Mutating a minibinder against indole glucosinolate O-methyltransferase 4-like

Target, indole glucosinolate O-methyltransferase 4-like from Brassicaceae: MVAESLQKCKQTKKVGRNLTANQLQKPLSPSPKPVMTIEQQQHDSQEMVALQAERMVYSLTFPMVLKAALELGVIDTMATVEDGVWLSPSEIESRLPTKPTNPEAPMMLDWMMLLLASHSVLKCRVVETGENDQTGKTERVYAAEPVCKFFLKSSDGSGSLRSLFMLCHNHVIFTSLYVL

Starting binder: SKSLKERFEELDKKYKDLSKELREELKEFKRNRGSKKAKKIKKKIRKILKELMKAADELYNVLMEIQN

The predicted pose of the binder on its target:
């Protein structure tokens, strides 16, 4: 799941560019208008529940990654970088308020930041490392999207969007399980 | 004990496998709407979602372990 999402962010010129048949299904409803029986209403309700469950699966990973990024200081760090500056995961690691001690931290940060970029929290670009005319290795570098500033604590002591996210995340999970 | 990378890779596989299983069960749920079988399928879907939520919590814990 996560690796598939990350690959699409990194390599896709345009994800699912709906150029053709944007589902140009003819939406004709030739049937007579609409006596919905109780059973049809129940069928429609069950289909809505299934769609909600599917959306919940796809949205579980991102909120947890954003929660971790907020608590590790990744969002705050990215939001304070000057416009036009792009940082590698190792450069972000060195700027975190608590220095990671795990030697795999740059790889985990890269994974986290790529997922955030696939959700338009960060921007992502691939650059070549080391040799400028060699087939050198590449790495991803990141910059903040404007939305990152809305997650910062404001100077008046209100981190309202940050706090609202934490509250709403728990509520969405509980209501989704209750419906199923 | 397993390294952070190994635990992350196991989580990635677990998410892929659970998401695939959920997709198949959602197809079966649609196919069996209104039948007695739909109730059993709904229970299985609920179980898979609980496993996905547990895996999501574990992912959060793995990410937070980069600090130590």
């Amino acid at each position: 799941m996560v690796a598939e999402s990350l690959q699409k962010c990194k390599q896709t010129k345009k994800v699912g560019r709906n150029l053709t048949a944007n589902q140009l299904q003819k939406p004709l409803s030739p049937s007579p208008k609409p006596v919905m029986t109780i059973e049809q209403q129940q069928h429609d309700s069950q289909e809505m529940v299934a769609l909600q469950a599917e959306r919940m699966v796809y949205s579980l990973t991102f909120p947890m990654v954003l929660k971790a990024a907020l608590e590790l200081g990744v969002i705050d760090t990215m939001a304070t970088v000057e416009d036009g500056v792009w940082l590698s995961p190792s450069e972000i690691e060195s700027r975190l308020p608590t220095k990671p001690t795990n030697p795999e931290a740059p790889m985990m940060l890269d994974w986290m930041m790529l997922l955030l970029a696939s959700h338009s929290v960060l921007k992502c670009r691939v650059v070549e490392t080391g040799e400028n005319d060699q087939t050198g290795k590449t790495e991803r570098v990141y910059a903040a999207e404007p939305v990152c500033k809305f997650f910062l604590k404001s100077s008046d002591g209100s981190g309202s969007l940050r706090s609202l996210f934490m509250l709403c995340h728990n509520h969405v999970i509980f209501t989704s399980l209750y419906v199923l | 004990s397993k390294s952070l990378k190994e635990r992350f890779e196991e989580l990635d596989k677990k998410y892929k496998d659970l998401s695939k299983e959920l997709r198949e069960e959602l197809k079966e749920f649609k196919r069996n709407r209104g039948s007695k079988k739909a109730k059993k399928i709904k229970k299985k879907i609920r179980k898979i979602l609980k496993e996905l939520m547990k895996a999501a919590d574990e992912l959060y814990n793995v990410l937070m372990e980069i600090q130590n």

All structures and binding outcomes here are computed predictions, untested by experiment.

Trial 1. The starting binder is the first reference, the design to beat. Its Leu26, in helix 1, rests against target Ala50. What does the mutation L26R do? Prediction: It scores below the reference and is dropped. No reliable bound structure emerges, perhaps because a long, charged arginine suits this small nonpolar contact poorly.

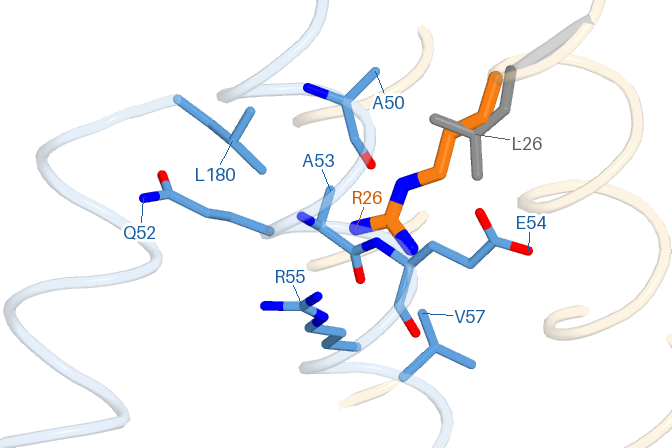
L26R overlaid on the earlier pose near target Ala50, Gln52 and Ala53, with the old side chain gray, the new one orange and target residues blue. These views use one predicted model apiece and draw its polar contacts as dashes; some don't hold up in repeat predictions, and the text doesn't count them.

Trial 2. Binder Met53, in helix 2, lies against target Leu60, Ile173 and Leu177. How does M53P fare? Prediction: The mutation is predicted to be deleterious, and the binder's placement becomes uncertain. Proline probably distorts the helix while removing methionine's hydrophobic reach.

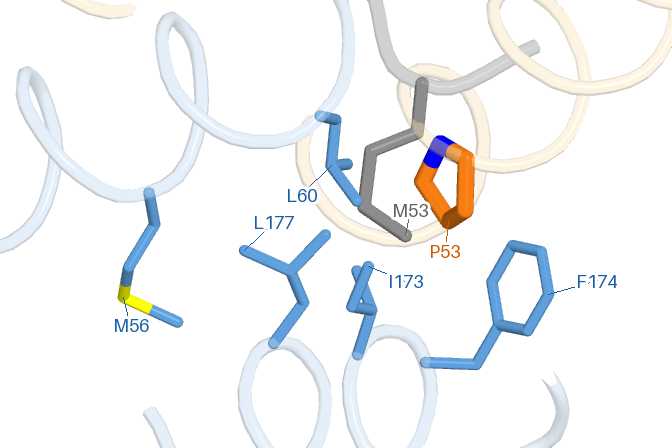
M53P beside target Leu60, Ile173 and Leu177.

Trial 3. Binder Tyr15, in helix 1, contacts target Met1. What follows from Y15M? Prediction: The variant scores far above the reference and replaces it. Met15 only grazes target Thr61, but binder Lys5 now packs against target Glu104, and binder Leu22 trades target Val57 for Ala53 and Met56. A slimmer, flexible side chain may let the whole helix settle better.

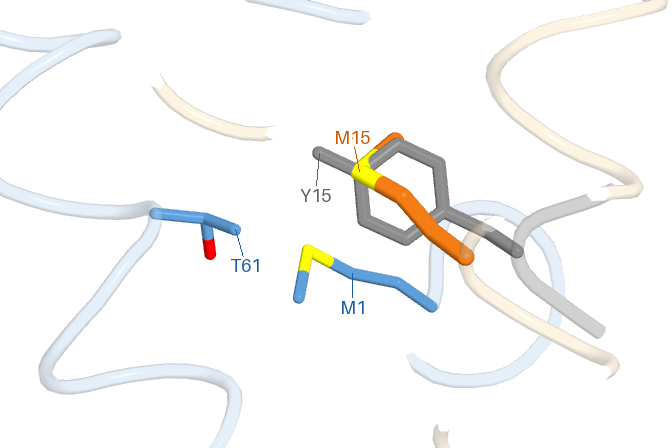
Y15M with target Met1 and Thr61.

Trial 4. Binder Asp12, in helix 1, has no consistent partner on the target. What is the effect of D12Y? Prediction: A weaker binder is expected. Tyr12 reaches target Val2, but binder Lys5 loses its packing with target Glu104, and binder Asp57 loses its hydrogen bond to target His171 and its contact with Phe174. Accommodating the ring may disturb the fit elsewhere.

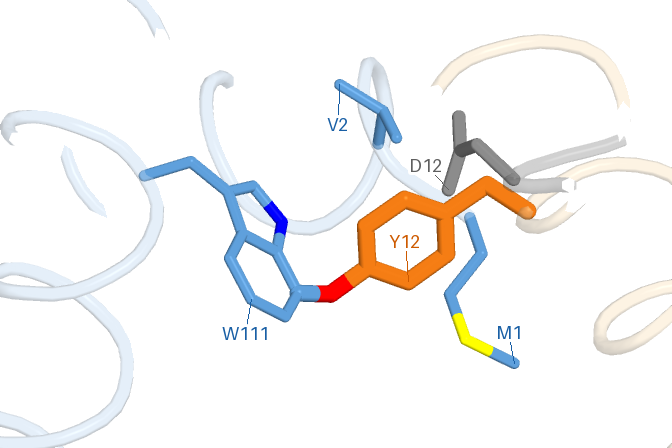
D12Y near target Met1, Val2 and Trp111.

Trial 5. Binder Gln67, at the end of helix 2, leans on target Leu72. How does Q67K compare? Prediction: It scores about level with the reference and is not kept. Lysine preserves the Leu72 contact, plausibly because its aliphatic stem serves as glutamine's does. Binder Leu59 gains target Val65, while binder Asp57 loses target Phe174.

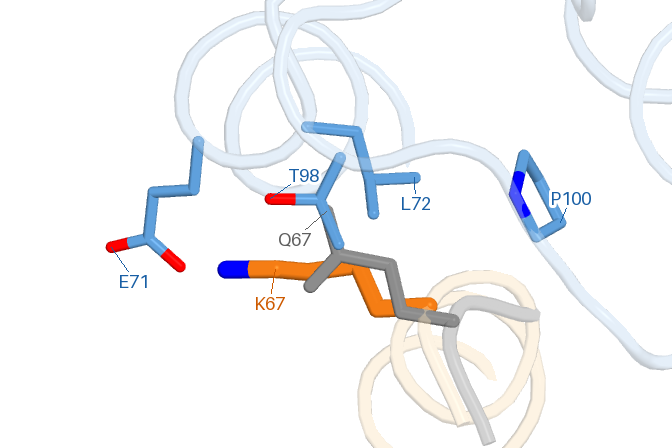
Q67K beside target Glu71, Leu72 and Pro100.

Trial 6. Binder Leu59, in helix 2, meets target Trp111. What happens with L59F? Prediction: The variant scores below the reference. Phenylalanine keeps Trp111 and adds target Thr61, Met64 and Val65, while binder Asp57 parts from target Phe174. The ring may crowd the interface, so broader contact need not mean a better fit.

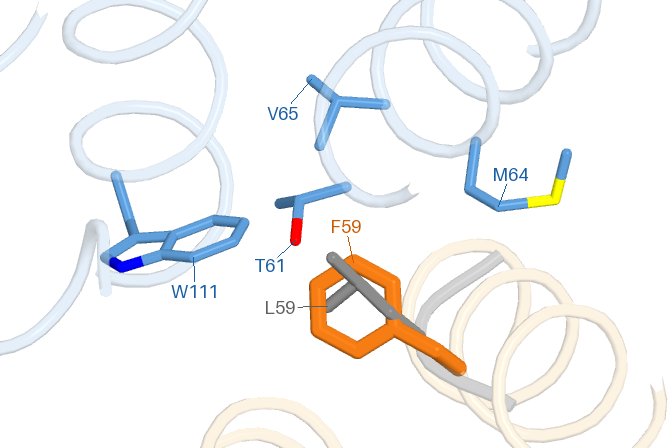
L59F among target Thr61, Met64, Val65 and Trp111.

Trial 7. Binder Ala56, in helix 2, sits against target Thr61. What does A56W bring? Prediction: This is expected to be a weaker binder. Tryptophan hydrogen-bonds to Thr61 and touches target Val57 and Leu60, but binder Lys5, Leu49 and Leu52 lose packing with target Glu104, Met56 and Leu60, respectively. Its bulk probably displaces existing contacts.

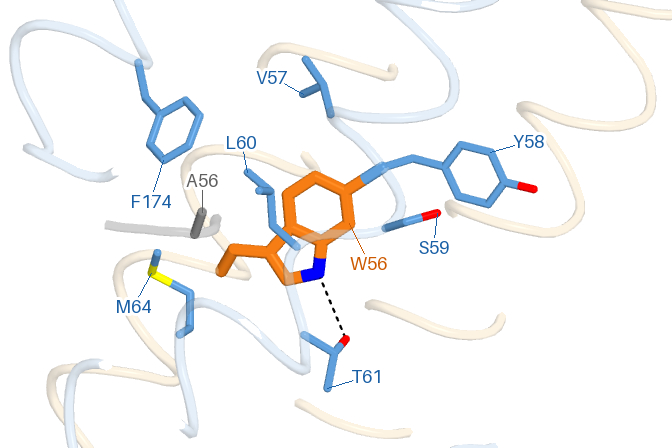
A56W with target Val57, Leu60 and Thr61.

Trial 8. Binder Leu52, in helix 2, touches target Val57 and Leu60. Where does L52D rank? Prediction: The mutation is predicted to be neutral, and leucine stays. Aspartate merely brushes target Tyr58 and Leu60. Binder Lys5 loses its backbone hydrogen bond with target Glu104, and binder Leu26 leaves target Gln52 and Ala53. The contacts do not explain this tolerance.

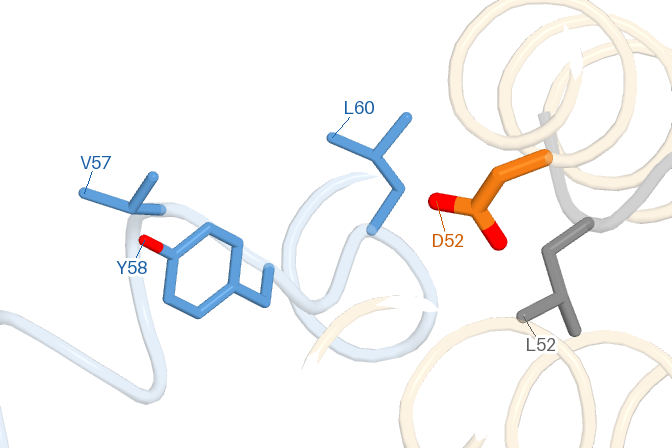
L52D near target Val57, Tyr58 and Leu60.

Trial 9. Binder Tyr60, in helix 2, nestles among target Met64, Lys67, Ala68 and Glu71, hydrogen-bonding to the last. How does Y60Q perform? Prediction: It scores far below the reference, with no dependable model of the complex. Glutamine can form hydrogen bonds too, but presumably cannot replace the ring's broad packing surface or match its reach.

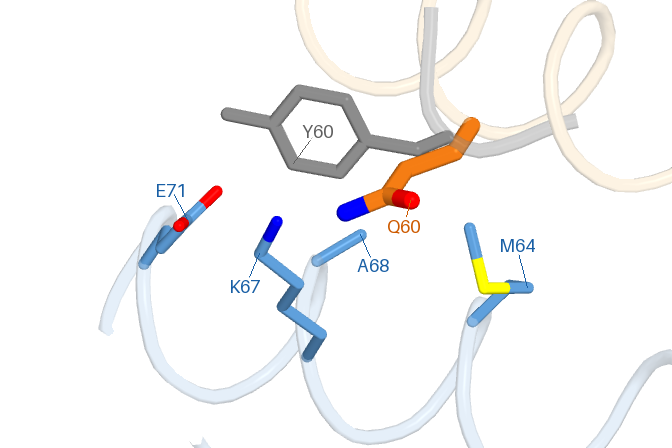
Y60Q among target Met64, Lys67, Ala68 and Glu71.

Trial 10. Binder Ile66, late in helix 2, fits against target Pro100, Ala105, Met108 and Leu109. What comes of I66H? Prediction: A much weaker binder is expected, and its position on the target is unresolved. A flat, polar imidazole is probably a poor match for this nonpolar pocket.

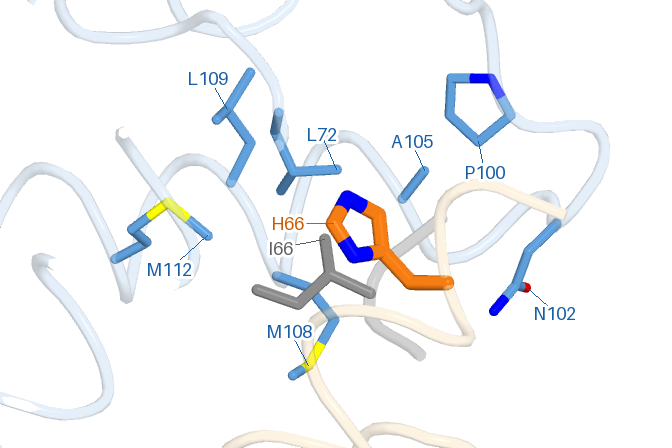
I66H with target Pro100, Ala105, Met108 and Leu109.

Trial 11. Binder Glu65, in helix 2, makes only glancing contact with target Asn102. What does E65P do? Prediction: The mutation is predicted to be strongly deleterious, leaving no trustworthy pose. Proline lacks the backbone hydrogen-bond donor that a helix uses, and may misplace the binder's neighboring Met64 and Ile66.

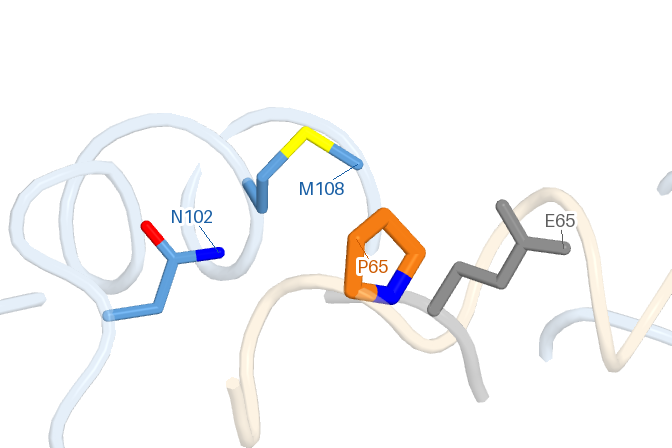
E65P near target Asn102 and Met108.

Trial 12. Binder Asp12 still lacks a steady target contact. How does D12A fare? Prediction: The variant scores far below the reference and cannot be placed reliably. Alanine normally suits a helix, and the contacts offer no explanation for so large a drop.

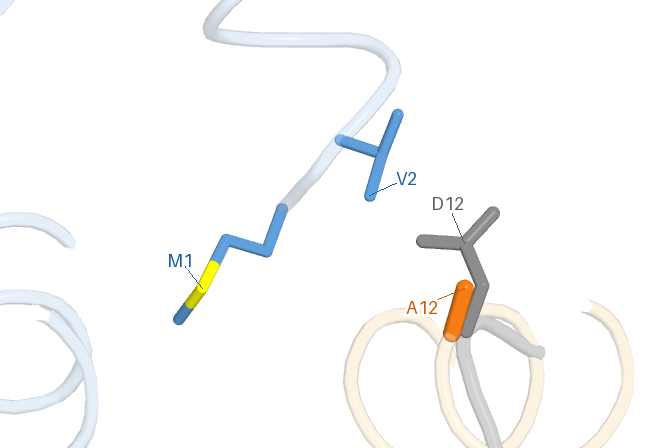
D12A overlaid on the earlier pose near target Met1 and Val2.

Trial 13. Binder Ser19, in helix 1, lightly touches target Val57. What follows from S19A? Prediction: The mutation is predicted to be beneficial and joins Y15M in the reference. The Val57 contact stays faint, and binder Asp57 loses target Phe174. With no added contact, the gain may come from alanine's greater preference for helices.

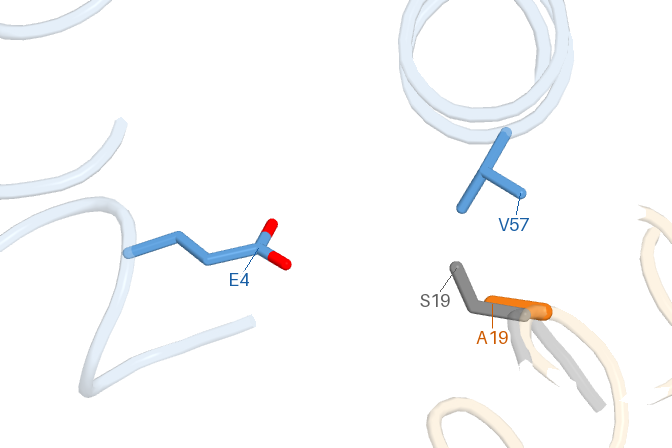
S19A with target Glu4 and Val57.

Trial 14. Binder Lys30, in helix 1, hydrogen-bonds to target Ser45 and lies along Val49. What is the effect of K30F? Prediction: The variant is expected to be a much weaker binder. Phenylalanine meets target Gln46 and Val49, and the pose shifts. Binder Leu4, Met15 and Lys16 find new partners, but binder Leu22 and Leu26 leave target Ala53, and binder Lys5 loses packing with target Glu104. The lost hydrogen bond may have helped align the helix.

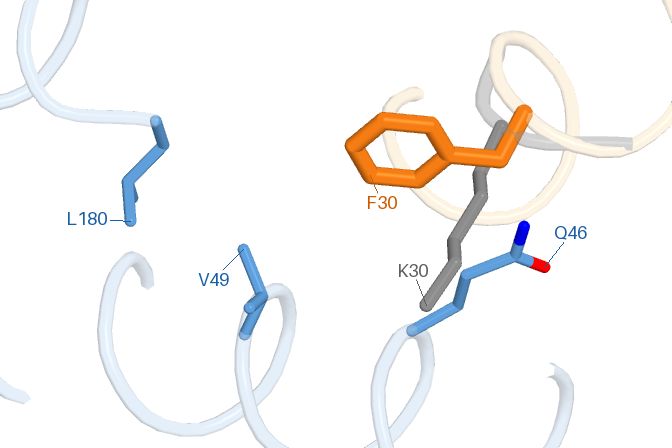
K30F near target Gln46 and Val49, with the old binder overlaid on the new pose.

Trial 15. In the current reference, binder Asp12 skims target Met1 and Val2. How does D12M compare? Prediction: It scores above the reference and is carried forward. Met12 packs against target Trp111 and binder Phe8 gains target Met107, though binder Lys5 loses its backbone hydrogen bond with target Glu104. Methionine may reach a surface for which alanine is too short and tyrosine too rigid, although both were tried before S19A.

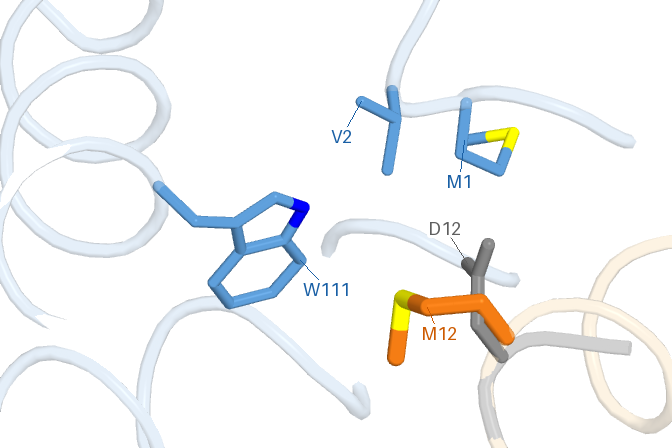
D12M near target Met1, Val2 and Trp111.

Trial 16. Binder Arg23, in helix 1, rests on target Ala50 and Ala53. What happens with R23L? Prediction: The mutation is predicted to be deleterious. Leucine contacts target Val49, Gln52, Ala53 and Met56, and backbone hydrogen bonds form elsewhere with target Glu104. However, binder Phe8, Leu22 and Leu26 lose target Met107, Ala53 and Gln52, respectively. Leucine may be competing with its neighbors for the same surface.

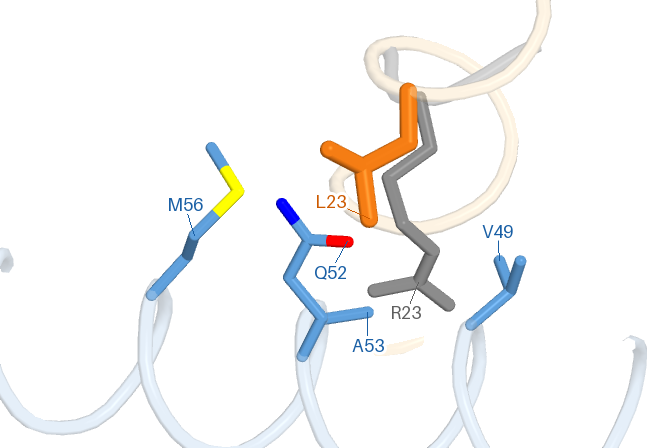
R23L near target Val49, Gln52, Ala53 and Met56, with the old binder overlaid on the new pose.

Trial 17. Binder Leu63, in helix 2, sits among target Val65, Ala68, Trp111 and Met112. Where does L63F rank? Prediction: It scores about the same as the reference, which stands. The ring exchanges Ala68 for target Met108 and Leu115. Binder Ala56 gains target Met64, and binder Ile66 forms main-chain hydrogen bonds with target Thr101 and Asn102. This pocket seems to accept either hydrophobic shape.

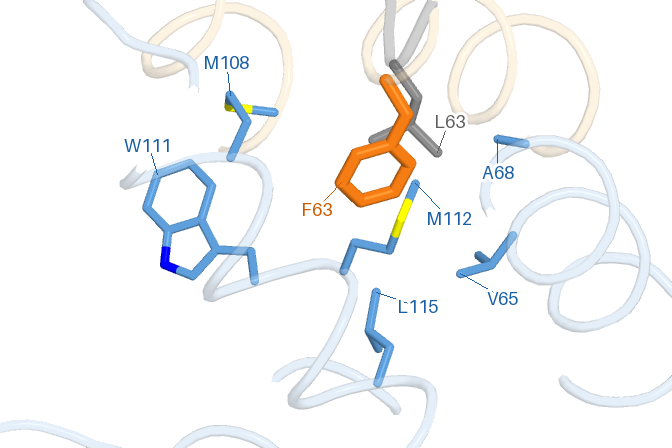
L63F among target Val65, Met108, Trp111, Met112 and Leu115.

The best design combines Y15M, S19A and D12M and scores far above the start. Its sequence is: SKSLKERFEELMKKMKDLAKELREELKEFKRNRGSKKAKKIKKKIRKILKELMKAADELYNVLMEIQN

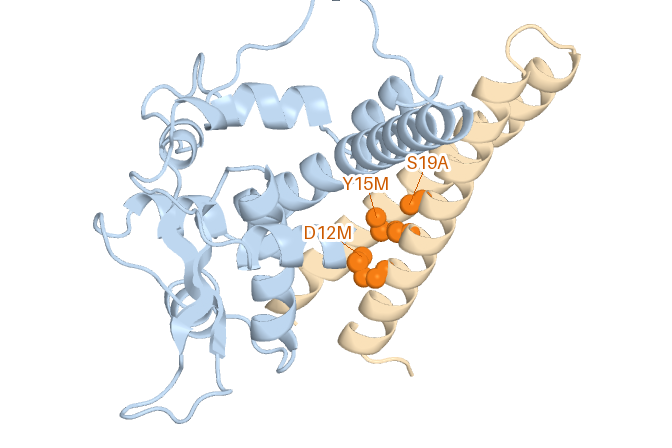
The final complex, with the target pale blue, the binder pale orange and side chains that differ from the start as orange spheres.

The predictions favor a mostly hydrophobic face spread over both binder helices. Binder Phe8, Met12, Leu59 and Leu63 gather around target Trp111, while binder Leu22 and Leu26 cover target Ala53 and Met56. Binder Met53 meets target Leu60, binder Tyr60 offers both a ring and a hydrogen bond at target Glu71, and binder Ile66 supplies an aliphatic side chain to the pocket by target Met108 and Leu109.

Along the binder, the predictions prefer flexible methionine at 12 and 15, small alanine at 19 and 56, and the original long, charged Arg23 and Lys30. They tolerate aspartate at 52, phenylalanine at 63 and lysine at 67. They disfavor proline in helix 2, the more polar replacements tried at 26, 60 and 66, alanine at 12, and the aromatic rings tried at 12, 30, 56 and 59, even where those rings touch more of the target.